# Editing a nanobody against MazF

The target was the mRNA interferase MazF from Carboxydocella.

Target sequence: MNGLEIKRGDIVLARYFFNDRERTGPVLVIQNNWGNRVSPLVIVAPIVPCKPGDCLDDPLQVPLGAENAAETGLKNSSVLLNVILTIERKRLLEIIGRLPGRLVPKIEAGLKFSLGLEQGGN

Starting nanobody, numbered sequentially rather than by an antibody scheme: EVQLVESGGGLVQPGGSLRLSCAASGVTVSDYTMGWFRQAPGKGREFVATHLRFFGIDRTNYADSVKGRFTISRDNAGNSVYLQMNSLRAEDTAVYYCLFRYLRDGPTLRLITYWGQGTQVTVSS

Predicted starting complex, target first:
Amino acid sequence: MNGLEIKRGDIVLARYFFNDRERTGPVLVIQNNWGNRVSPLVIVAPIVPCKPGDCLDDPLQVPLGAENAAETGLKNSSVLLNVILTIERKRLLEIIGRLPGRLVPKIEAGLKFSLGLEQGGN
Amino acid sequence: EVQLVESGGGLVQPGGSLRLSCAASGVTVSDYTMGWFRQAPGKGREFVATHLRFFGIDRTNYADSVKGRFTISRDNAGNSVYLQMNSLRAEDTAVYYCLFRYLRDGPTLRLITYWGQGTQVTVSS
């Protein structure tokens, strides 16, 4: 294996299943770096295209716009924080970018909403 | 193709209330977001509220400027969403656009958004 060294916040091209259909596309690595070093599994959130100007301020869907393309390698896309997948590490094909540090709080807030980890949690 | 019909806009005095409605037709998916953005003259579209349906679980989210004053709700029997707007202020004056957004599971996985034509809300004495 080419030995991809993945870290939390990496944007990686991956082959994954959604609704019993195999897809190839970018994912955001959301698993902690202990797991990223030692586990054959990786926890990810898919990144999917949207039209320019349709990127919404929705806490469960974080847009990756053209202003971030140098870091992310993407534009006109959103991270789906209500679609959390565990996939085999071998399904990760190529690191294509990284989540900008300024977006980390928004990603983390969306994950907390999605997983019911807010104070008073549901 | 999804089509959106908005209603309920109008002229209201500060402190008043309005209820916006948006009905979606042509819906073929069970998981989607509906909600409202608004656009005041000379400004970009601004998020107001969303109602996400995902695996039968509903989530609402609000812009900070409207929390505690606006309530988004959904008609379980149909694909309609409502925005109850209370304690209206002059700064709430805008065209309010309904949206419908879903994850299209086709050859590629994409987020698709449809927009309504807009309904005017004017808060003025």

Every structure and outcome below is a computed prediction, and none was measured in a laboratory.

## CDR3 and its CDR2 neighbors

The first candidate, Asp105Gly in the nanobody's CDR3, was predicted to weaken binding. Asp105 had formed a hydrogen bond with MazF Asn19 and a salt bridge with MazF Arg23. Glycine has no side chain to supply either, which may explain why this nanobody could not be placed reliably. The starting design was retained.

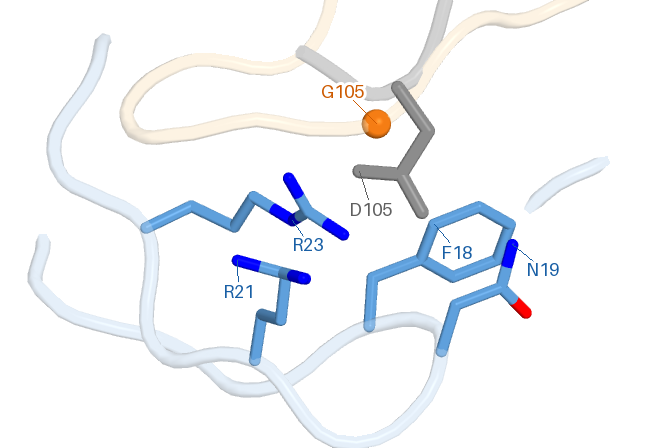
Asp105Gly beside MazF Asn19 and Arg23, with the old side chain in gray, the new residue in orange and target residues in blue. Throughout, dashed lines are the polar contacts of just the one model drawn; the text follows the consensus of the predictions, so the two can differ.

Arg59Ile in CDR2 with Arg110Tyr in CDR3 left predicted binding essentially unchanged. Ile59 rested against MazF Phe113, which the arginine had only grazed. Tyr110 kept the contact with MazF Pro49, reached Cys50 and hydrogen-bonded to the Lys51 backbone. The added contacts brought no clear benefit, and neither edit was kept.

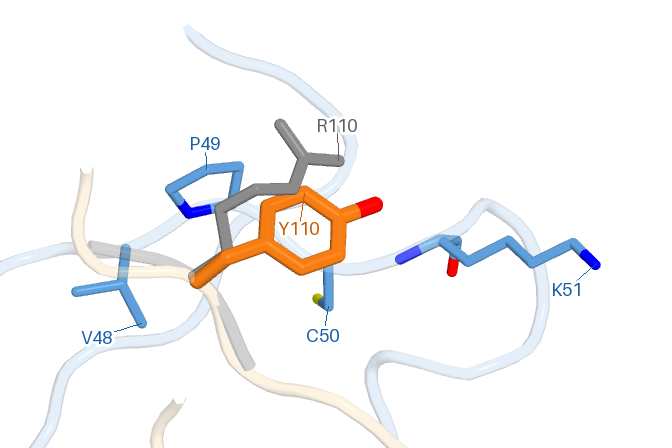
Arg110Tyr beside MazF Pro49, Cys50 and Lys51.

Together, Leu52Val, Arg101Gln, Asp105Gly and Pro107Leu were predicted to boost binding greatly. Gln101 preserved the arginine's contacts with MazF Leu56 and Gln61 and added a hydrogen bond to the target's Asp54 backbone. Where Pro107 had made little contact, Leu107 lay against MazF Arg23 and Thr24 and formed a backbone-to-backbone hydrogen bond with Thr24. Replacing proline frees a backbone NH and loosens the loop, which may have allowed this pairing.

Gly105, unfavorable alone, now bonded to MazF Arg23 through its backbone, so its effect apparently depended on the other edits. Val52 gave up the leucine's contact with MazF Leu60. No single edit could be credited, and all four passed into the best design so far.

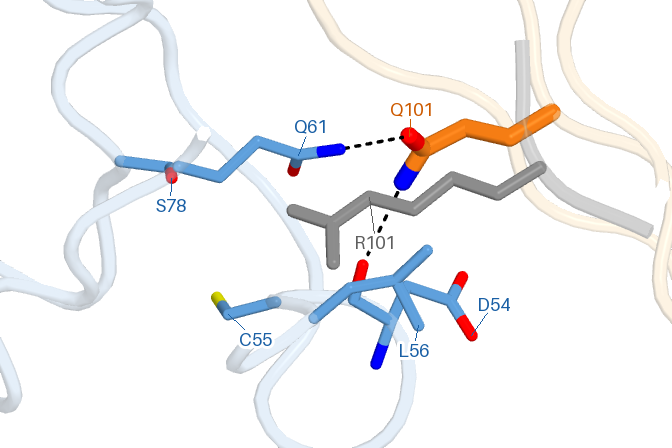
Arg101Gln among MazF Asp54, Leu56 and Gln61.

A candidate with Thr108Lys and Thr113Tyr was far inferior by the score. Tyr113 still touched MazF Asp54 but lacked the threonine's hydrogen bond to its backbone, while position 108 stayed peripheral. The nanobody shifted, and its Gln101 lost its own bond to that backbone. The bulky ring may have been hard to accommodate, and both edits were dropped.

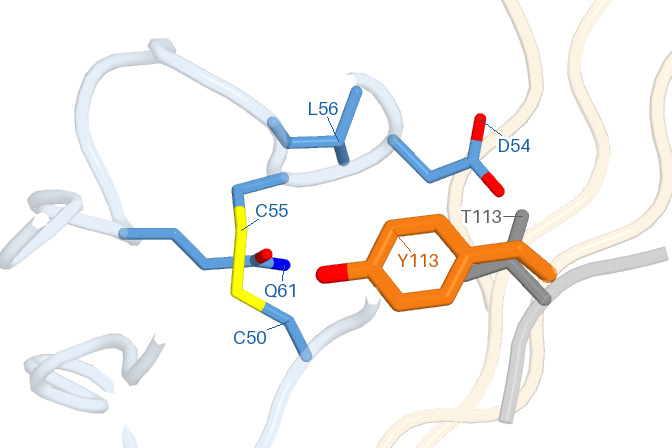
Thr113Tyr near MazF Asp54, Cys55 and Leu56.

## Around MazF Phe18, Val48 and Leu80

Phe55Asn with Leu109Met was computed to be unfavorable and was set aside. Leu109 had lain against MazF Phe18 and Arg23, and the longer methionine also reached Tyr16, Pro46 and Val48. However, the nanobody's Gly105 lost its hydrogen bond, Leu107 lost its packing, and Asn55 lacked even the phenylalanine's faint contacts. The wider reach may have come at the expense of the neighboring loop.

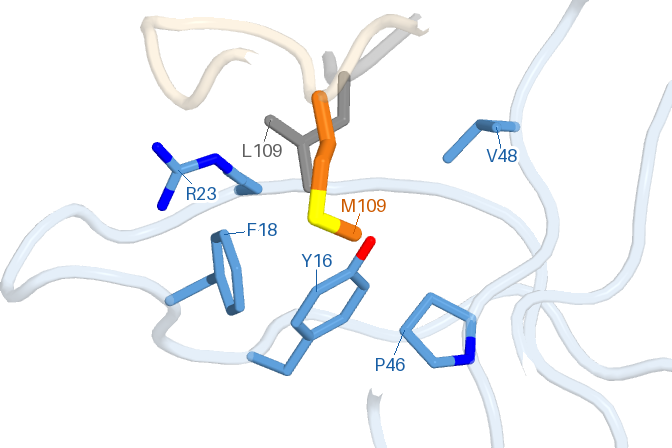
Leu109Met among MazF Tyr16, Phe18, Arg23, Pro46 and Val48.

The combination of Phe54Ser, Leu103Ile, Gly106Ala and Leu111Phe was predicted to impair binding severely. Between them, the nanobody's Phe54, Leu103 and Leu111 had covered a hydrophobic surface formed by MazF Phe18, Val48, Cys50, Leu80 and Val83, while Gly106 bonded to MazF Arg23. No dependable arrangement emerged for this candidate. Removing one ring and reshaping both leucines plausibly spoiled the fit.

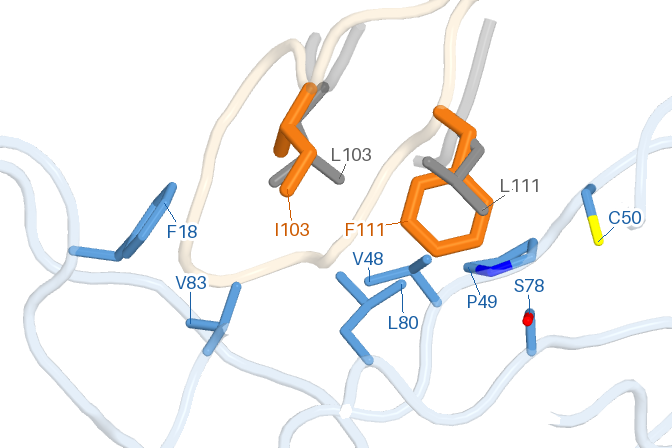
Leu111Phe and Leu103Ile, overlaid on the earlier design's pose, near MazF Phe18, Val48, Cys50 and Leu80.

Val52Trp, Arg59Leu, Leu111Tyr and Thr113Lys were jointly computed to be highly unfavorable. The position of the nanobody was again uncertain, so only the old contacts offered clues. Arg59 and Thr113 had hydrogen-bonded to the backbones of MazF Phe113 and Asp54, respectively. Those bonds were put at risk, and large rings at nanobody positions 52 and 111 may have crowded the interface.

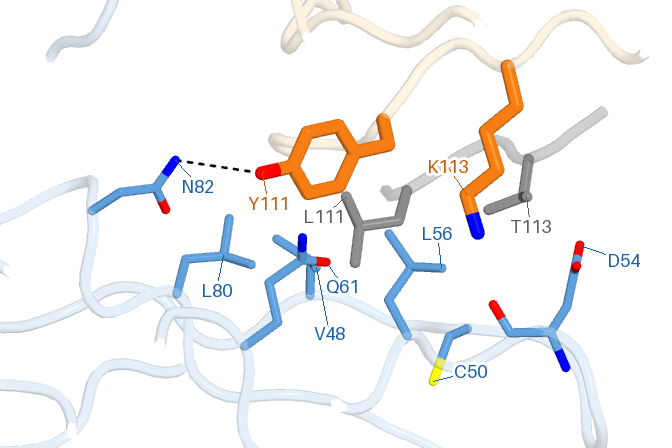
Leu111Tyr and Thr113Lys near MazF Val48, Cys50, Asp54 and Leu80.

Pairing Phe54Arg with Thr113Gly was predicted to diminish binding sharply. Phe54 had packed against MazF Phe18 and Val83, whereas the charged arginine only brushed the target's Asn82 and Val83. Gly113 bonded to MazF Asp54 through its backbone but lost the threonine's packing, and the nanobody's Leu111 left MazF Leu80. Reduced nonpolar contact was a likely cause. None of the edits in this section was carried forward.

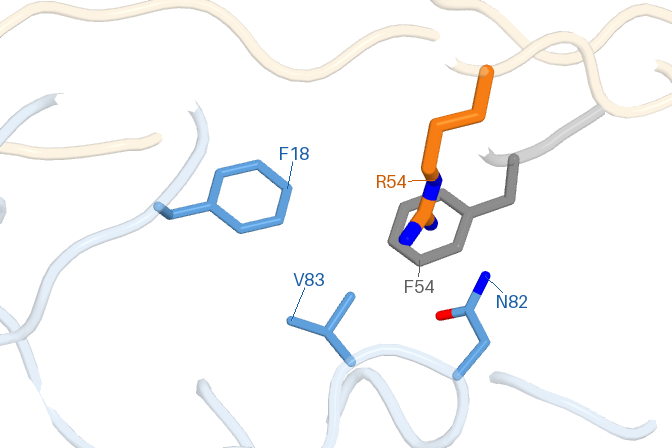
Phe54Arg beside MazF Phe18, Asn82 and Val83.

## The hydrogen bonds of CDR3

On its own, Gln101Leu was predicted to weaken binding greatly and was discarded. The glutamine had touched MazF Leu56 while hydrogen-bonding to the target's Gln61 and Asp54 backbone. Leucine is similar in size but has no polar group, and the candidate found no convincing placement. This suggested that the site needed hydrogen bonding as well as bulk.

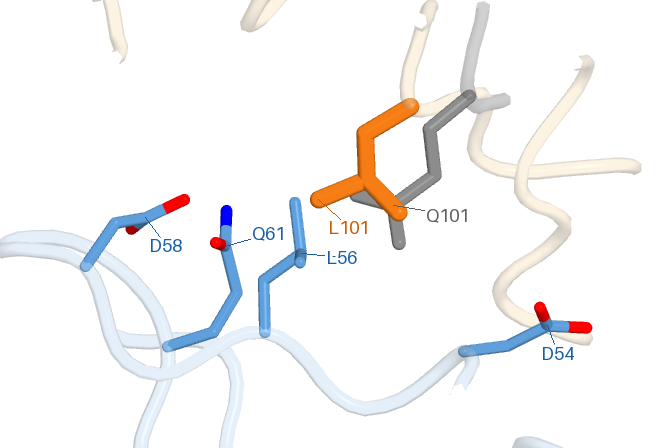
Gln101Leu among MazF Asp54, Leu56 and Gln61.

The candidate carrying Gly106Ser and Thr108Arg was superior by the score and became the best design so far. Ser106 made the same backbone hydrogen bond to MazF Arg23 as the glycine, and Arg108, like the threonine, only skimmed MazF Thr24. The contacts did not explain the gain.

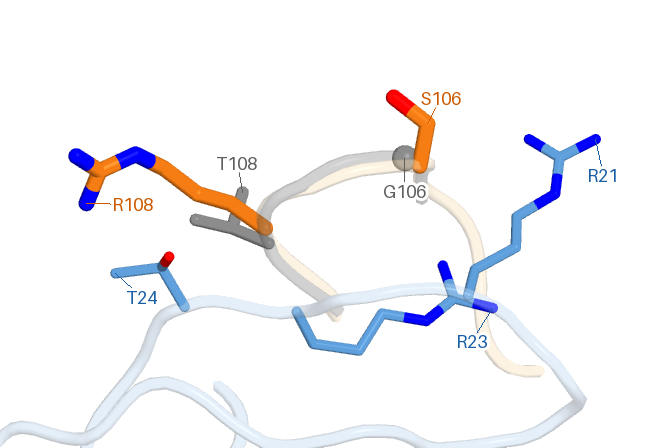
Gly106Ser and Thr108Arg near MazF Arg21, Arg23 and Thr24.

Ser106Ala, Leu109Asn, Arg110Gly and Leu111Arg in combination were computed to be strongly unfavorable and were rejected. Leu109 had covered MazF Phe18 and Arg23, and Arg110 had leaned on MazF Pro49. Leu111 had sat against the target's Val48, Cys50 and Leu80 while pairing backbones with Pro49. The new complex could not be modelled with confidence, perhaps because polar and charged replacements suited this mostly hydrophobic surface poorly.

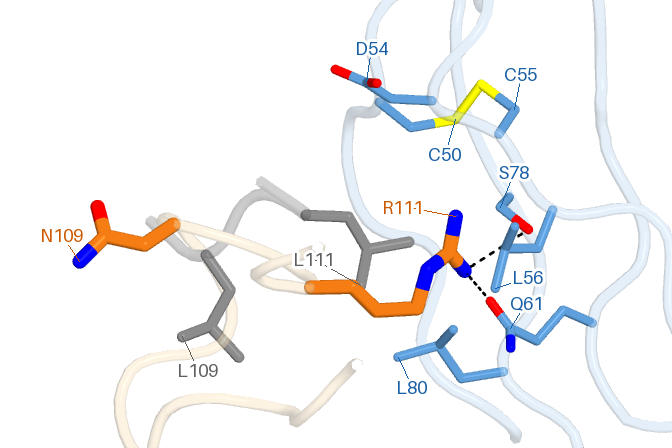
Leu111Arg and Leu109Asn, shown with MazF Cys50, Asp54, Gln61 and Leu80.

## Around MazF Leu56, Leu60 and Phe113

Restoring a starting residue through Val52Leu was predicted to impair binding, so valine stayed. Val52 had no persistent target contact at this stage, and the leucine only grazed MazF Leu60 and Asn82. Such faint contacts left the cause unclear.

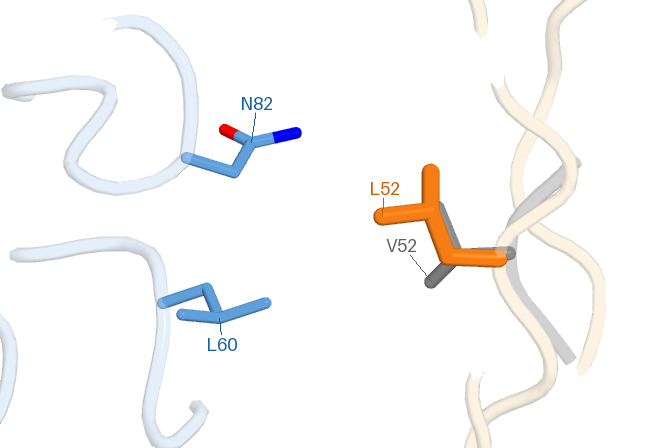
Val52Leu near MazF Leu60 and Asn82.

Leu99Pro, at the base of CDR3, was predicted to strengthen binding and joined the best design so far. Both residues packed against MazF Leu56, and the differences lay elsewhere. The nanobody's Thr50 gained contact with MazF Pro59, and its Val52 with MazF Leu60 and Phe113. Meanwhile its Phe54, Phe55 and Arg110 lost contact with MazF Phe18, Asn19 and Pro49, respectively. Proline's constrained backbone may have seated the nanobody a little differently.

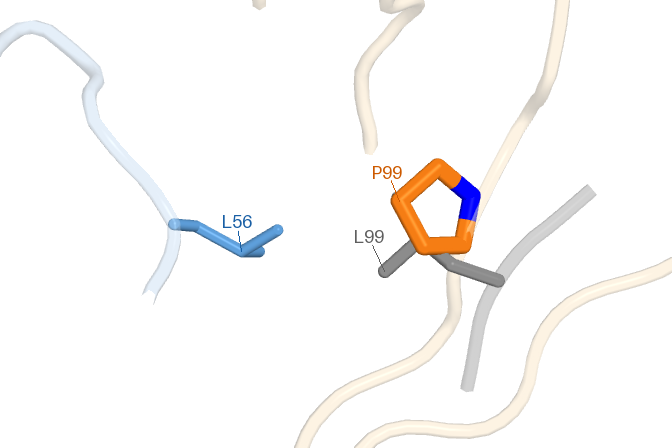
Leu99Pro beside MazF Leu56.

With Ile57Thr and Arg59Leu, the next candidate was inferior by the score and was not kept. Neither residue at position 57 engaged the target steadily. Arg59, however, by now packed against MazF Phe113, hydrogen-bonded to its backbone and formed a salt bridge with MazF Glu118, while leucine made only glancing contact. The earlier Arg59Ile may have been tolerated because the arginine was then scarcely engaged.

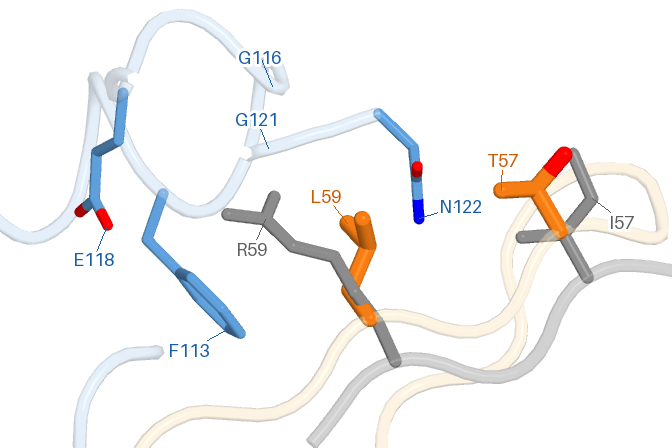
Arg59Leu and Ile57Thr, shown with MazF Phe113, Glu118 and Asn122.

## CDR3 beside MazF Arg23

The single edit Leu109Arg was predicted to diminish binding, and the leucine was retained. It had nestled against MazF Phe18, Arg23 and Val48, whereas the arginine merely brushed the target. The nanobody's Gly105, Ser106 and Leu107 all lost contacts with MazF Arg23. A positive charge near that arginine may have displaced the loop, and new contacts farther along the chain did not compensate.

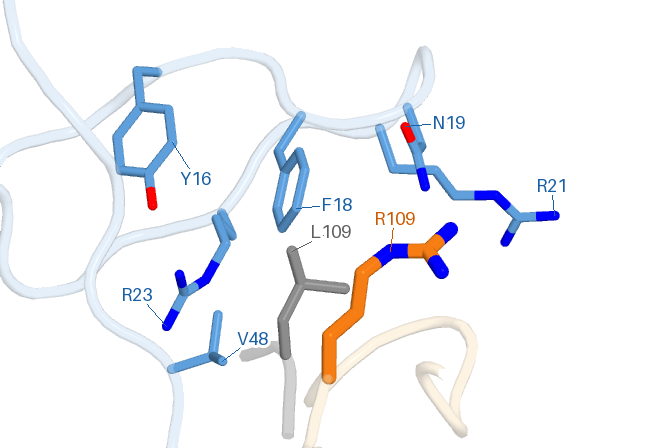
Leu109Arg near MazF Phe18, Arg23 and Val48.

Gln101His, Gly105Asp, Leu107Glu and Leu109Ile gave a candidate far inferior by the score, and none was adopted. Asp105 recovered its bonds to MazF Asn19 and Arg23, and Ile109 kept the leucine's partners. But His101 lacked the glutamine's hydrogen bonds, Glu107 lost the packing and backbone pairing at MazF Thr24, and the nanobody's Leu103 and Leu111 both left MazF Val48. The restored salt bridge apparently could not offset these losses.

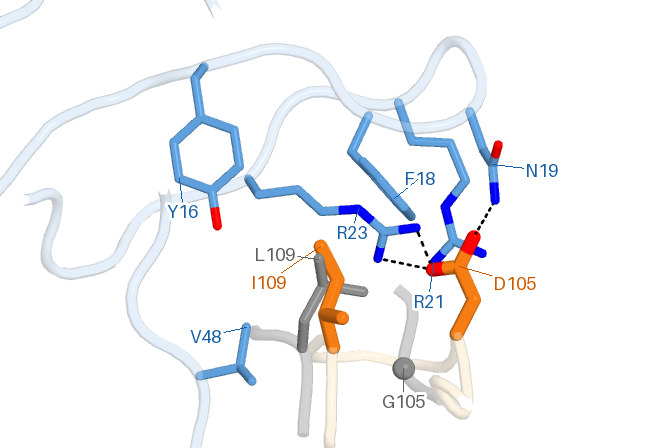
Leu109Ile and Gly105Asp near MazF Phe18, Asn19, Arg23 and Val48.

The aromatic edits Leu103Phe, Leu107Tyr, Arg108Tyr and Leu109Phe were together predicted to weaken binding greatly. Phe103 kept the leucine's partners, but neither tyrosine held a steady contact, and Phe109 moved from MazF Arg23 and Val48 toward Asn19 and Arg21. The backbone hydrogen bonds from nanobody positions 105 to 107 disappeared, suggesting that the rings kept the loop from lying close to the target.

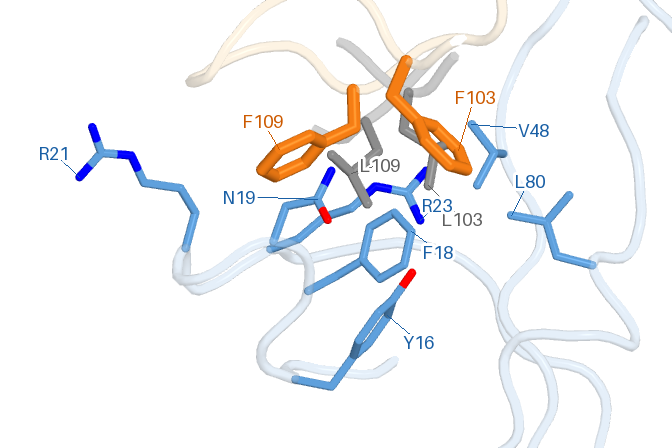
Leu109Phe and Leu103Phe among MazF Phe18, Asn19, Arg21, Val48 and Leu80.

## The whole interface

The best design overall carried Leu52Val, Leu99Pro, Arg101Gln, Asp105Gly, Gly106Ser, Pro107Leu and Thr108Arg. It was far superior to the starting nanobody by the score, and its interface was predicted with confidence.

Final sequence: EVQLVESGGGLVQPGGSLRLSCAASGVTVSDYTMGWFRQAPGKGREFVATHVRFFGIDRTNYADSVKGRFTISRDNAGNSVYLQMNSLRAEDTAVYYCPFQYLRGSLRLRLITYWGQGTQVTVSS

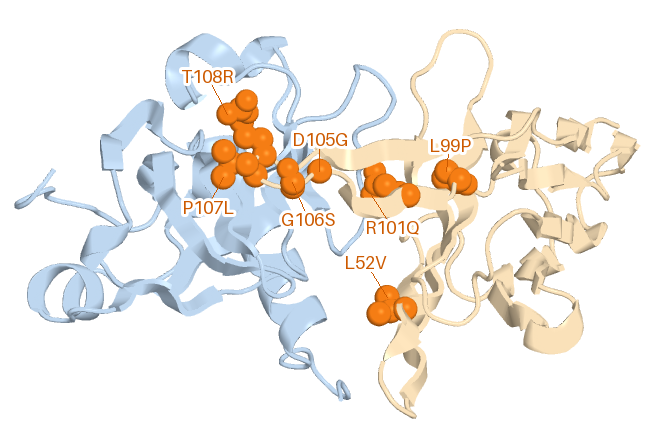
The final complex, with MazF in pale blue, the nanobody in pale orange and the side chains that differ from the start as orange spheres.

The predictions favored a CDR3 with leucines at 103, 109 and 111 covering the hydrophobic surface around MazF Phe18, Val48 and Leu80. Beside them, the nanobody's small Gly105 and Ser106 and its Leu107 held MazF Arg23 and Thr24 through backbone hydrogen bonds, although Gly105 was favored only in company with other edits. Near MazF Asp54 and Leu56, the preferred nanobody residues were the hydrogen-bonding Gln101 and Thr113 and a rigid Pro99. In CDR2, they were a compact Val52 and a positive Arg59 facing MazF Phe113 and Glu118.

The predictions argued most directly against leucine at nanobody positions 52 and 101 and arginine at 109. From combined edits, and so less certainly, they also disfavored aromatic or charged residues at 107 and 111, polar replacements for Phe54, and the loss of Thr113. Added contacts were not favored when they came with the loss of CDR3's hydrogen bonds to the target.